The target is a TF-B3 domain-containing protein from Solanum, possibly just one domain of it. Its binding site spans strands, helices and loops, and combines hydrophobic side chains with several acidic ones.

Target sequence: MTTHSAHVQGHQMIKKTVTQFERSTKLLVLPFAIALEYVFRHLMKEMVQLVEKGNILCVQLWDVTDDNNHKNYENTYVVKMEPCEDYAIYCDDLFENCELSYGDEIEIYWDSNTNNFKFKLIN

The binder is a nanobody (VHH) that starts as: EVQLVESGGGLVQAGGSLGLSCSASGLTFPSPLMGWYRQAPGKQREFVARILRQGVTRYADTVKGRFTISRDNAKNTVYLQMNSLKPEDTAVYYCSSVSGEREEYWGQGTLVTVSS

Predicted structure:
């Protein structure tokens, strides 16, 4: 697992390098502590309870890599990875549209003002 | 140890139908993600369909409308119903299953041959 986080301009940012597993499955893994601290604390309690019980949470993800061409992906899901306590963001369209590959560095955060994920491909 | 066993492959005429199944043993919970891939002779393995534990599905463009993926969570079994088969669907079909955050298991494959 190569996930870590940092703060950028009032947002708690998740910084990670895409693994072979993530590229193959389209599951961007969020370690338990990262999911709790950087995503769930910003969500309504009902939404957190649903995903913790193994239900999916359907959200939007905005690719904001290009400031002049933001792209919205409505088919984005947060899922529990059982048997571990980790979670993942499943977004098949993101991988295809960004040509996201093993080794790419990305940044993800939950934007509480718009209630969606924001994503940037760094390289 | 997790083992995946595919079944249902065989010879079928173009325009026909065939159902595949794949059982995952060695898992104590429904797999978060299961899928089907295929590899024709001389070609790279390609994605066919995948399904989340909660029922969300995705299909390769080449099979949309003809193939249907489904699963039985209690049995950790994934199915692929293939209709309107074409000779270009001829391939070895592999099932896959995810366990935990980075373990992806593969079956040995089942051959599907579609004759014209």
């Amino acid at each position: 697992m190569t996930t870590h986080s940092a703060h950028v301009q009032g947002h708690q940012m998740i910084k990670k390098t895409v693994t072979q597993f993530e590229r193959s499955t389209k599951l961007l893994v969020l370690p338990f502590a990262i999911a709790l601290e950087y995503v769930f604390r910003h969500l309504m309690k009902e939404m957190v309870q649903l995903v913790e019980k193994g239900n999916i949470l359907c959200v939007q993800l905005w690719d904001v890599t290009d400031d002049n061409n933001h792209k919205n992906y409505e088919n984005t899901y947060v899922v529990k990875m059982e048997p571990c306590e980790d979670y993942a963001i499943y977004c098949d369209d993101l991988f295809e549209n960004c040509e996201l590959s093993y080794g790419d560095e990305i940044e993800i955060y939950w934007d509480s003002n718009t209630n969606n994920f924001k994503f940037k491909l760094i390289n | 140890e997790v083992q995946l066993v595919e079944s249902g492959g065989g010879l079928v005429q173009a325009g026909g139908s065939l159902g595949l199944s794949c059982s995952a043993s060695g898992l104590t919970f429904p797999s978060p993600l299961m899928g089907w891939y295929r590899q024709a002779p001389g070609k790279q393995r390609e994605f066919v369909a995948r399904i989340l534990r909660q029922g969300v599905t995705r299909y390769a463009d080449t099979v949309k409308g003809r193939f249907t993926i489904s699963r039985d969570n209690a049995k950790n079994t994934v199915y692929l119903q293939m209709n309107s088969l074409k000779p270009e669907d001829t391939a070895v079909y592999y099932c896959s299953s995810v366990s935990g955050e980075r373990e992806e298991y593969w079956g040995q494959g089942t051959l599907v041959t579609v004759s014209s």

Numbering runs sequentially along each chain and follows no antibody scheme. The site's hydrophobic residues include F21, V29, I56, Y77, V79, M81, P83 and Y90, and its acidic residues are E82, D86, D92, D93 and E96. All structures and binding outcomes here are computed predictions, and none has been measured. Each trial mutates the template, meaning the best design so far, and is compared with it. Mutations are always in the binder.

## Trial 1: Q54L/G100A

What verdict describes the predicted effect of Q54L/G100A on binding?

Decline. In the template, Q54 in CDR2 hydrogen-bonds to the backbone of target G54 and rests against target I56, while G100 in CDR3 grazes target F21 and the M81 to C84 loop. The variant cannot be placed reliably. Leucine cannot make that hydrogen bond and alanine may crowd the loop, so either could be responsible.

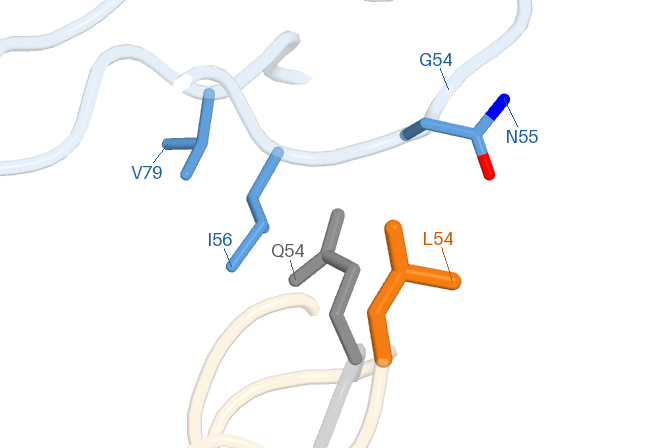
Q54L is shown near target G54, N55, I56 and V79, with the old side chain gray, the new one orange and target residues blue. The close-ups each come from a single predicted structure, whose polar contacts are dashed; the text goes by what most predictions agree on, which may be fewer bonds.

## Trial 2: S99P

Would S99P compromise the binder's hold on the target?

Yes, the predicted hold weakens. S99 in CDR3 has no consistent target contact, yet the proline variant has no dependable bound position. Contacts do not explain this, though proline may restrict the loop's shape.

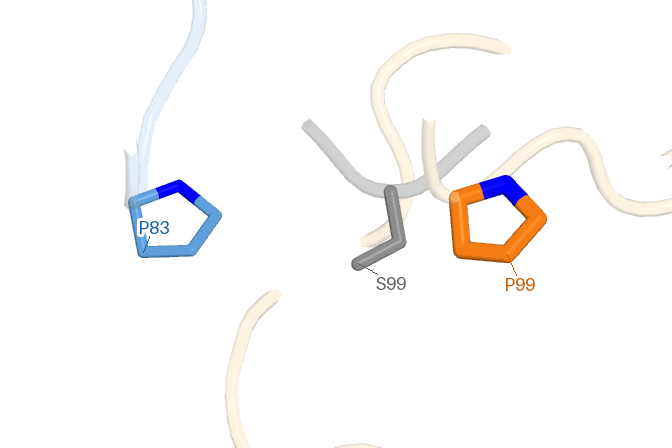
S99P is shown near target P83.

## Trial 3: F29H/L33S

Suppose F29H/L33S is introduced. What happens to binding?

Predicted binding decreases. In CDR1, F29 lies against target P83, and L33 against target T25 and L27. With both made more polar, the binder's placement is uncertain. Lost hydrophobic packing is a plausible cause, at either position or both.

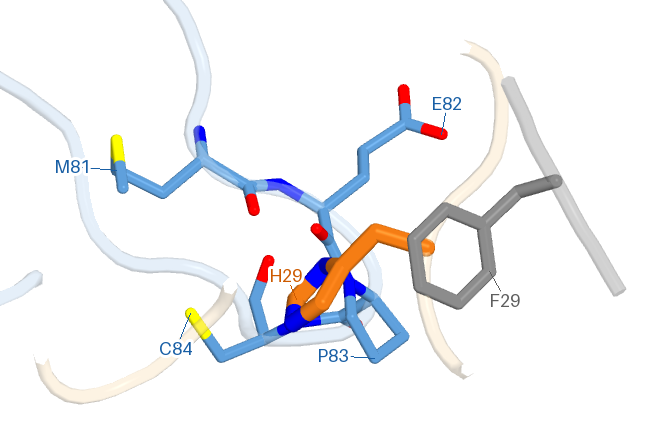
F29H is overlaid on the template's pose, near target M81, E82, P83 and C84.

## Trial 4: G100D/R102K

Up, down or flat: where does G100D/R102K send binding?

Down, by prediction. In CDR3, G100 skims the target loop around E82, and R102 leans on target F21. No convincing complex emerges for the variant. Aspartate may bring unwelcome bulk and charge near target E82, and lysine lacks arginine's flat group for lying against a ring.

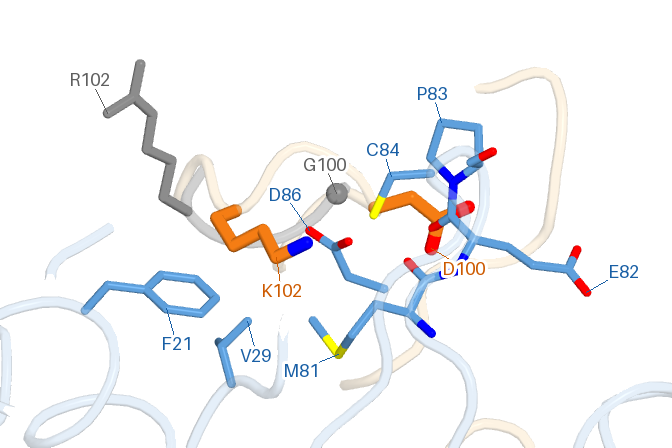
R102K and G100D are overlaid on the template's pose, near target F21, V29, E82 and D86.

## Trial 5: P32I/Q54E

Does P32I/Q54E leave binding better or worse than the template's?

Better, as modelled. I32 in CDR1 touches target M81, as proline does. E54 stays against target I56 but loses the hydrogen bond to target G54. Elsewhere, binder E101 gains contact with target P83, and binder R102 forms a salt bridge with target D86. This suggests that CDR3 settles more favorably, although neither mutation can be credited alone. Both enter the template.

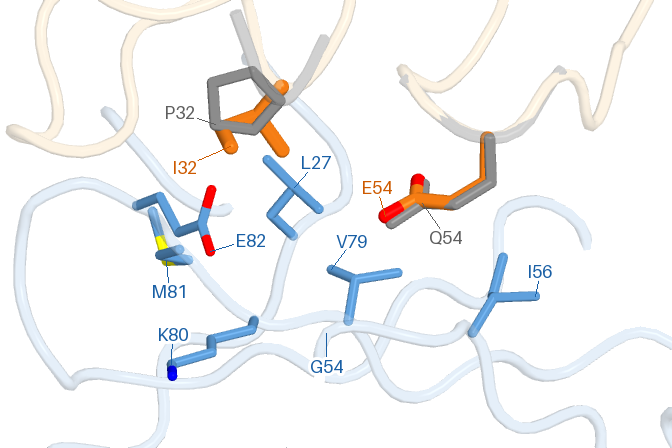
Q54E and P32I are shown with target residues including G54, I56, V79 and M81.

## Trial 6: G100S/E104I

Does G100S/E104I damage the interface?

Yes, predicted binding suffers greatly. In the template's CDR3, G100 now shares a backbone hydrogen bond with target E82, and E104 hydrogen-bonds to target S24. The variant finds no reliable seat. Serine may disturb a close approach that glycine allows, and isoleucine's side chain cannot hydrogen-bond.

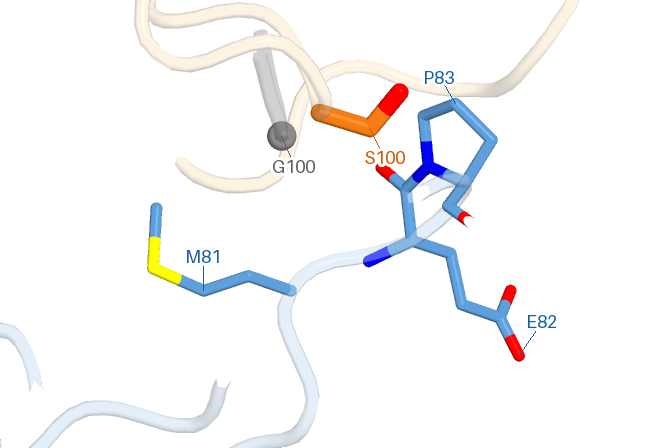
G100S is overlaid on the template's pose, near target M81, E82 and P83.

## Trial 7: L33A/V56I

What does L33A/V56I mean for predicted binding?

Decline, and a steep one. Binder L33 touches target T25, and V56 in CDR2 touches target Y77. How the variant would bind is unclear. Alanine may leave a gap, or the larger isoleucine may fit poorly against the tyrosine.

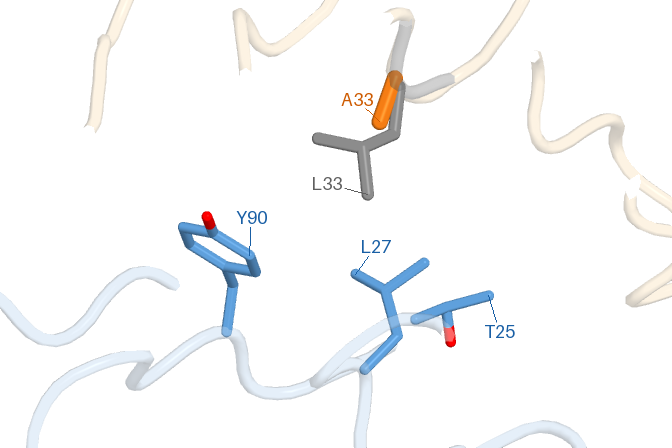
L33A is overlaid on the template's pose, near target T25, L27 and Y90.

## Trial 8: E54M/S99F

Is E54M/S99F likely to loosen the binder's hold?

Yes, a looser hold is expected. M54 keeps the contact with target I56, and F99 reaches target P83, whereas serine only brushes target M81. However, binder F29 loses target P83, and binder G100 loses its backbone bond to target E82. Binder I32 shifts from target M81 to V79, and binder L52 gains target I56. The new ring may displace F29, though its effect is not isolated.

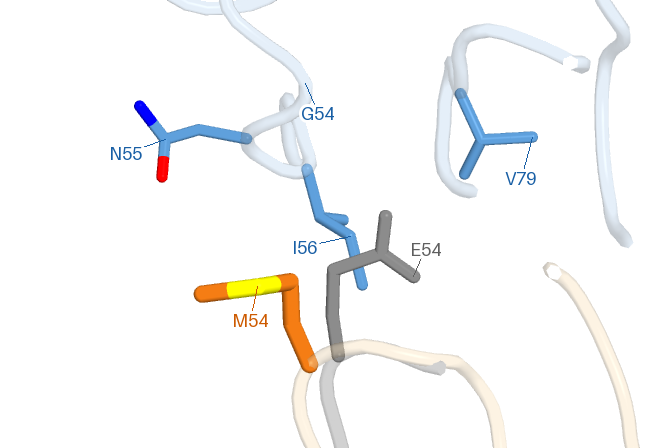
E54M is shown near target G54, N55, I56 and V79.

## Trial 9: F29Y/E104L

What happens to binding if F29Y/E104L goes in?

Computed binding drops sharply. The template sets F29 against target P83 and bonds E104 to target S24, while the variant has no trustworthy placement. Tyrosine's hydroxyl may be hard to accommodate, and leucine removes a hydrogen-bonding group. As in trial 6, a second mutation obscures the role of E104.

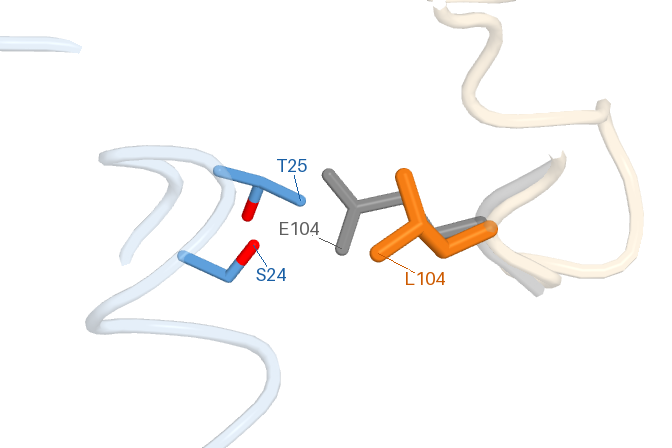
E104L is overlaid on the template's pose, near target S24 and T25.

## Trial 10: S99T

Does binding go up, go down or stay flat with S99T?

Up, in the prediction. Threonine, like serine, only brushes target M81, so contacts do not explain the gain. Its small branched side chain may steady CDR3 without proline's backbone constraint or phenylalanine's bulk. S99T joins the template.

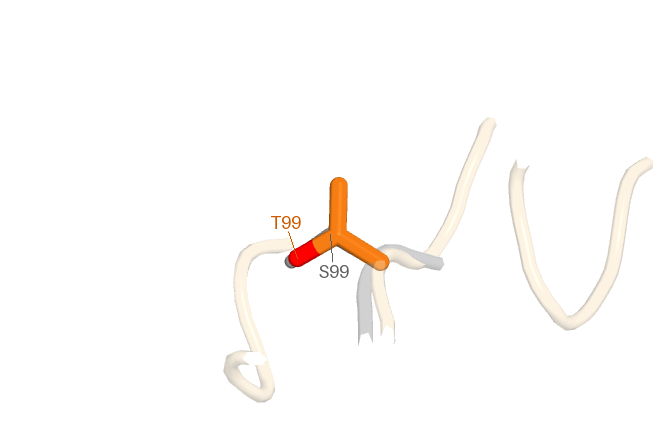
S99T is shown with no target residue close enough to be drawn.

## Trial 11: E54P/R102L

Is binding better or worse with E54P/R102L than with the template?

Worse, by prediction. P54 still touches target I56, and L102 keeps arginine's contacts with target F21 and V29, but the salt bridge to target D86 disappears. Binder I32 gains target V79, and binder R53 gains hydrogen bonds to the backbone of target M81 and E82. These additions apparently fail to offset the lost charge pair, proline's rigidity, or both.

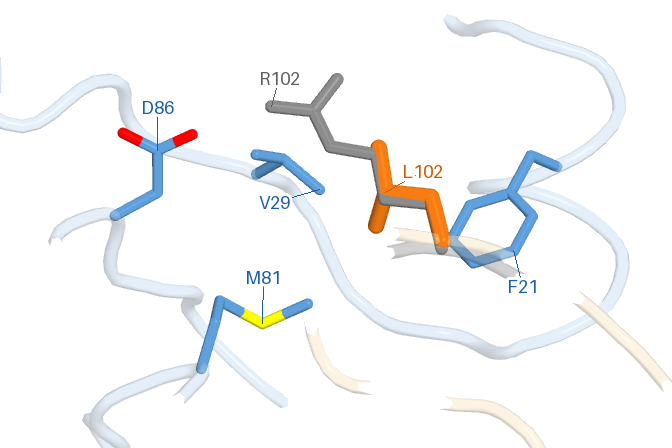
R102L is shown near target F21, V29, M81 and D86.

## Trial 12: R58A

Can you tell whether R58A damages the interface?

It likely does not, as predicted binding stays about the same. R58 in CDR2 forms salt bridges with target D92, D93 and E96, whereas alanine scarcely reaches target Y90 and D92. Those bridges may bring little net benefit, since pairing charges costs them favorable contact with water. The template keeps R58.

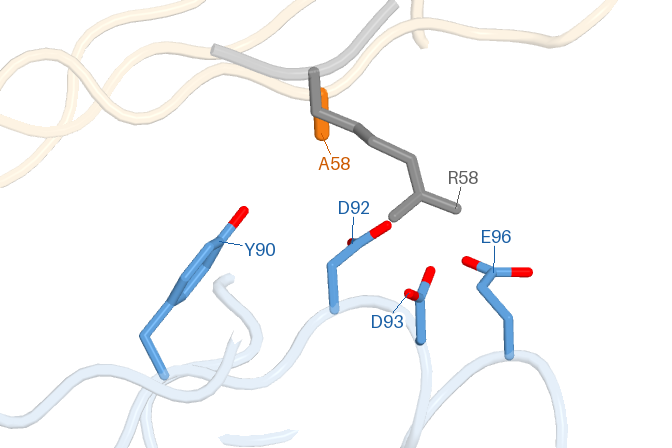
R58A is shown near target Y90, D92, D93 and E96.

## Trial 13: R53Y/R102L

Which word sums up the modelled effect of R53Y/R102L on binding?

Decline, by a wide margin. R53 in CDR2 hydrogen-bonds to the backbone of target K80, and binder R102 engages target F21, V29 and D86. The variant's position cannot be pinned down. Removing both positive charges probably suits this acidic site poorly, but each mutation's share is unknown.

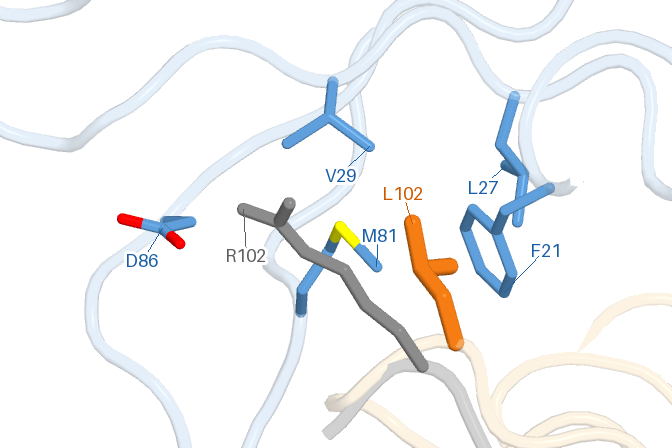
R102L is overlaid on the template's pose, near target F21, L27, V29, M81 and D86.

## Trial 14: F29K

If F29K is introduced, how does binding respond?

Predicted binding falls steeply. The ring that rests on target P83 is gone, and no credible bound arrangement remains. Aromatic rings stack well against proline, and a flexible, charged lysine is probably a poor substitute, even with acidic target residues nearby.

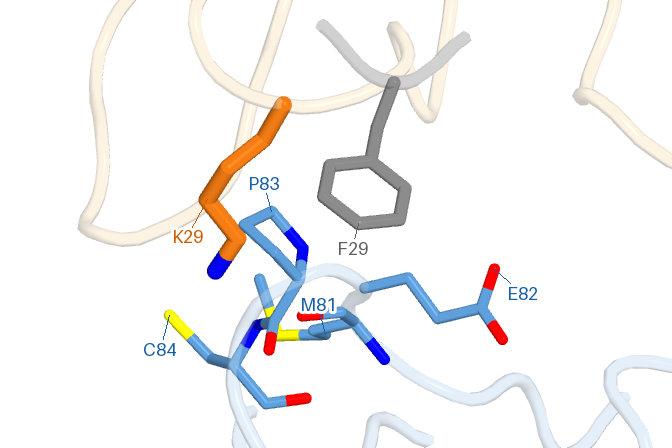
F29K is overlaid on the template's pose, near target M81, E82, P83 and C84.

## Trial 15: R102V

Up, down or flat: how does R102V affect binding?

Far down, as computed. Valine still touches target F21 but loses arginine's contact with target V29 and its salt bridge with target D86. This single mutation suggests that the position needs reach, positive charge or both.

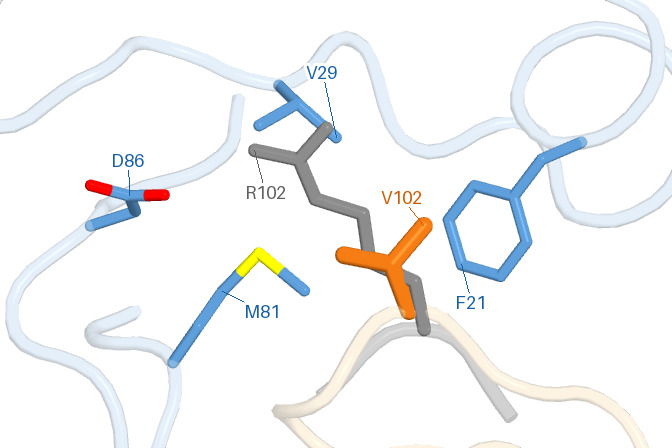
R102V is shown near target F21, V29, M81 and D86.

## Trial 16: R58Y

Does the binder do better or worse with R58Y?

Worse, in predicted binding. Tyrosine stays against target D92 and hydrogen-bonds to it, but gives up the salt bridges to target D92, D93 and E96. Alanine loses those too without penalty, so the likelier problem is a bulky ring beside the acidic cluster.

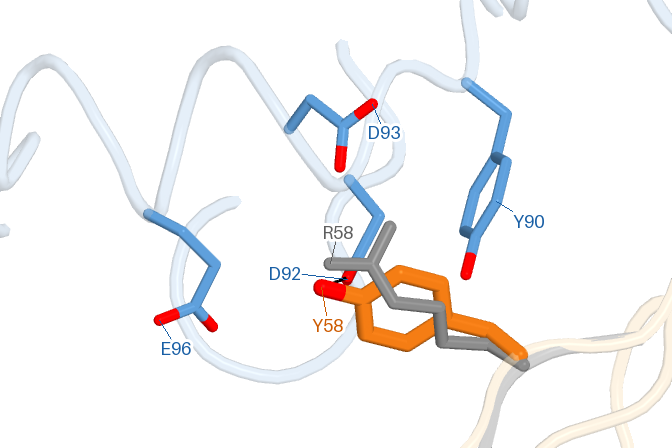
R58Y is shown near target Y90, D92, D93 and E96.

## Trial 17: G55R/R58K

Would G55R/R58K harm the interface?

No, it is predicted to benefit binding. K58 preserves the salt bridges to target D92, D93 and E96. In the same loop, R55 grazes target I56, where glycine has no consistent contact. Binder L52 and R53 now also meet target I56, while binder E54 leaves it. This repacking of CDR2 may explain the gain, but neither mutation is tested alone. Both are kept.

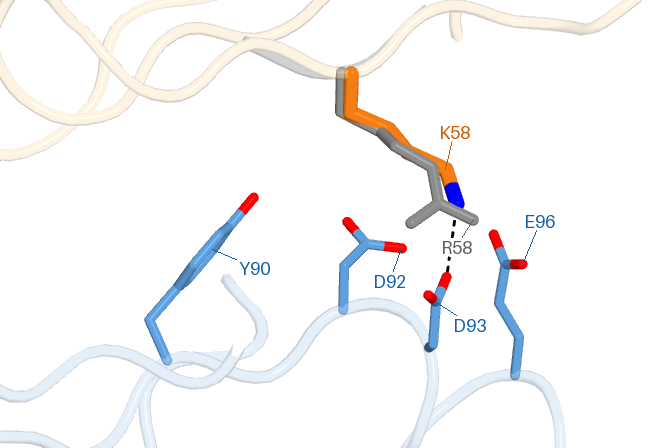
R58K is shown near target Y90, D92, D93 and E96.

## The resulting design

The best design overall carries P32I/Q54E/G55R/R58K/S99T. Its interface is modelled with confidence, and its predicted binding is far better than the starting design's.

Final sequence: EVQLVESGGGLVQAGGSLGLSCSASGLTFPSILMGWYRQAPGKQREFVARILRERVTKYADTVKGRFTISRDNAKNTVYLQMNSLKPEDTAVYYCSSVTGEREEYWGQGTLVTVSS

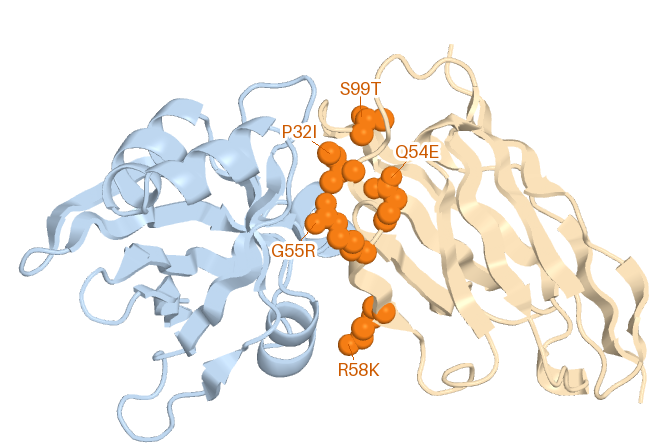
The final complex is shown with the target pale blue, the binder pale orange and side chains that differ from the start as orange spheres.

## What this target wants

The predictions favor phenylalanine at binder position 29, against target P83, and arginine at 102, spanning target F21, V29 and D86. Single mutations give the clearest support for these choices, and for threonine at 99, which may act through loop shape.

Hydrophobic binder residues cover much of the remaining site: I32 on target V79 and M81, L33 on T25 and Y90, L52 on I56 and Y90, V56 on Y77, and V98 on F21 and T25. Basic binder residues meet the target's acids, with R50 at D92, R53 at E82, and K58 at D92, D93 and E96, although position 58 also tolerates alanine. The evidence for binder I32, L33, R53, E54, R55, V56, K58, G100 and E104 comes from paired mutations, and R50, L52 and V98 are never varied.

In the binder, the predictions argue against lysine at 29, tyrosine at 58, proline at 99 and a short hydrophobic residue at 102. More tentatively, they also disfavor shrinking L33, placing a bulky ring at 99, adding a side chain at G100, or trading the hydrogen bond between binder E104 and target S24 for a hydrophobic side chain.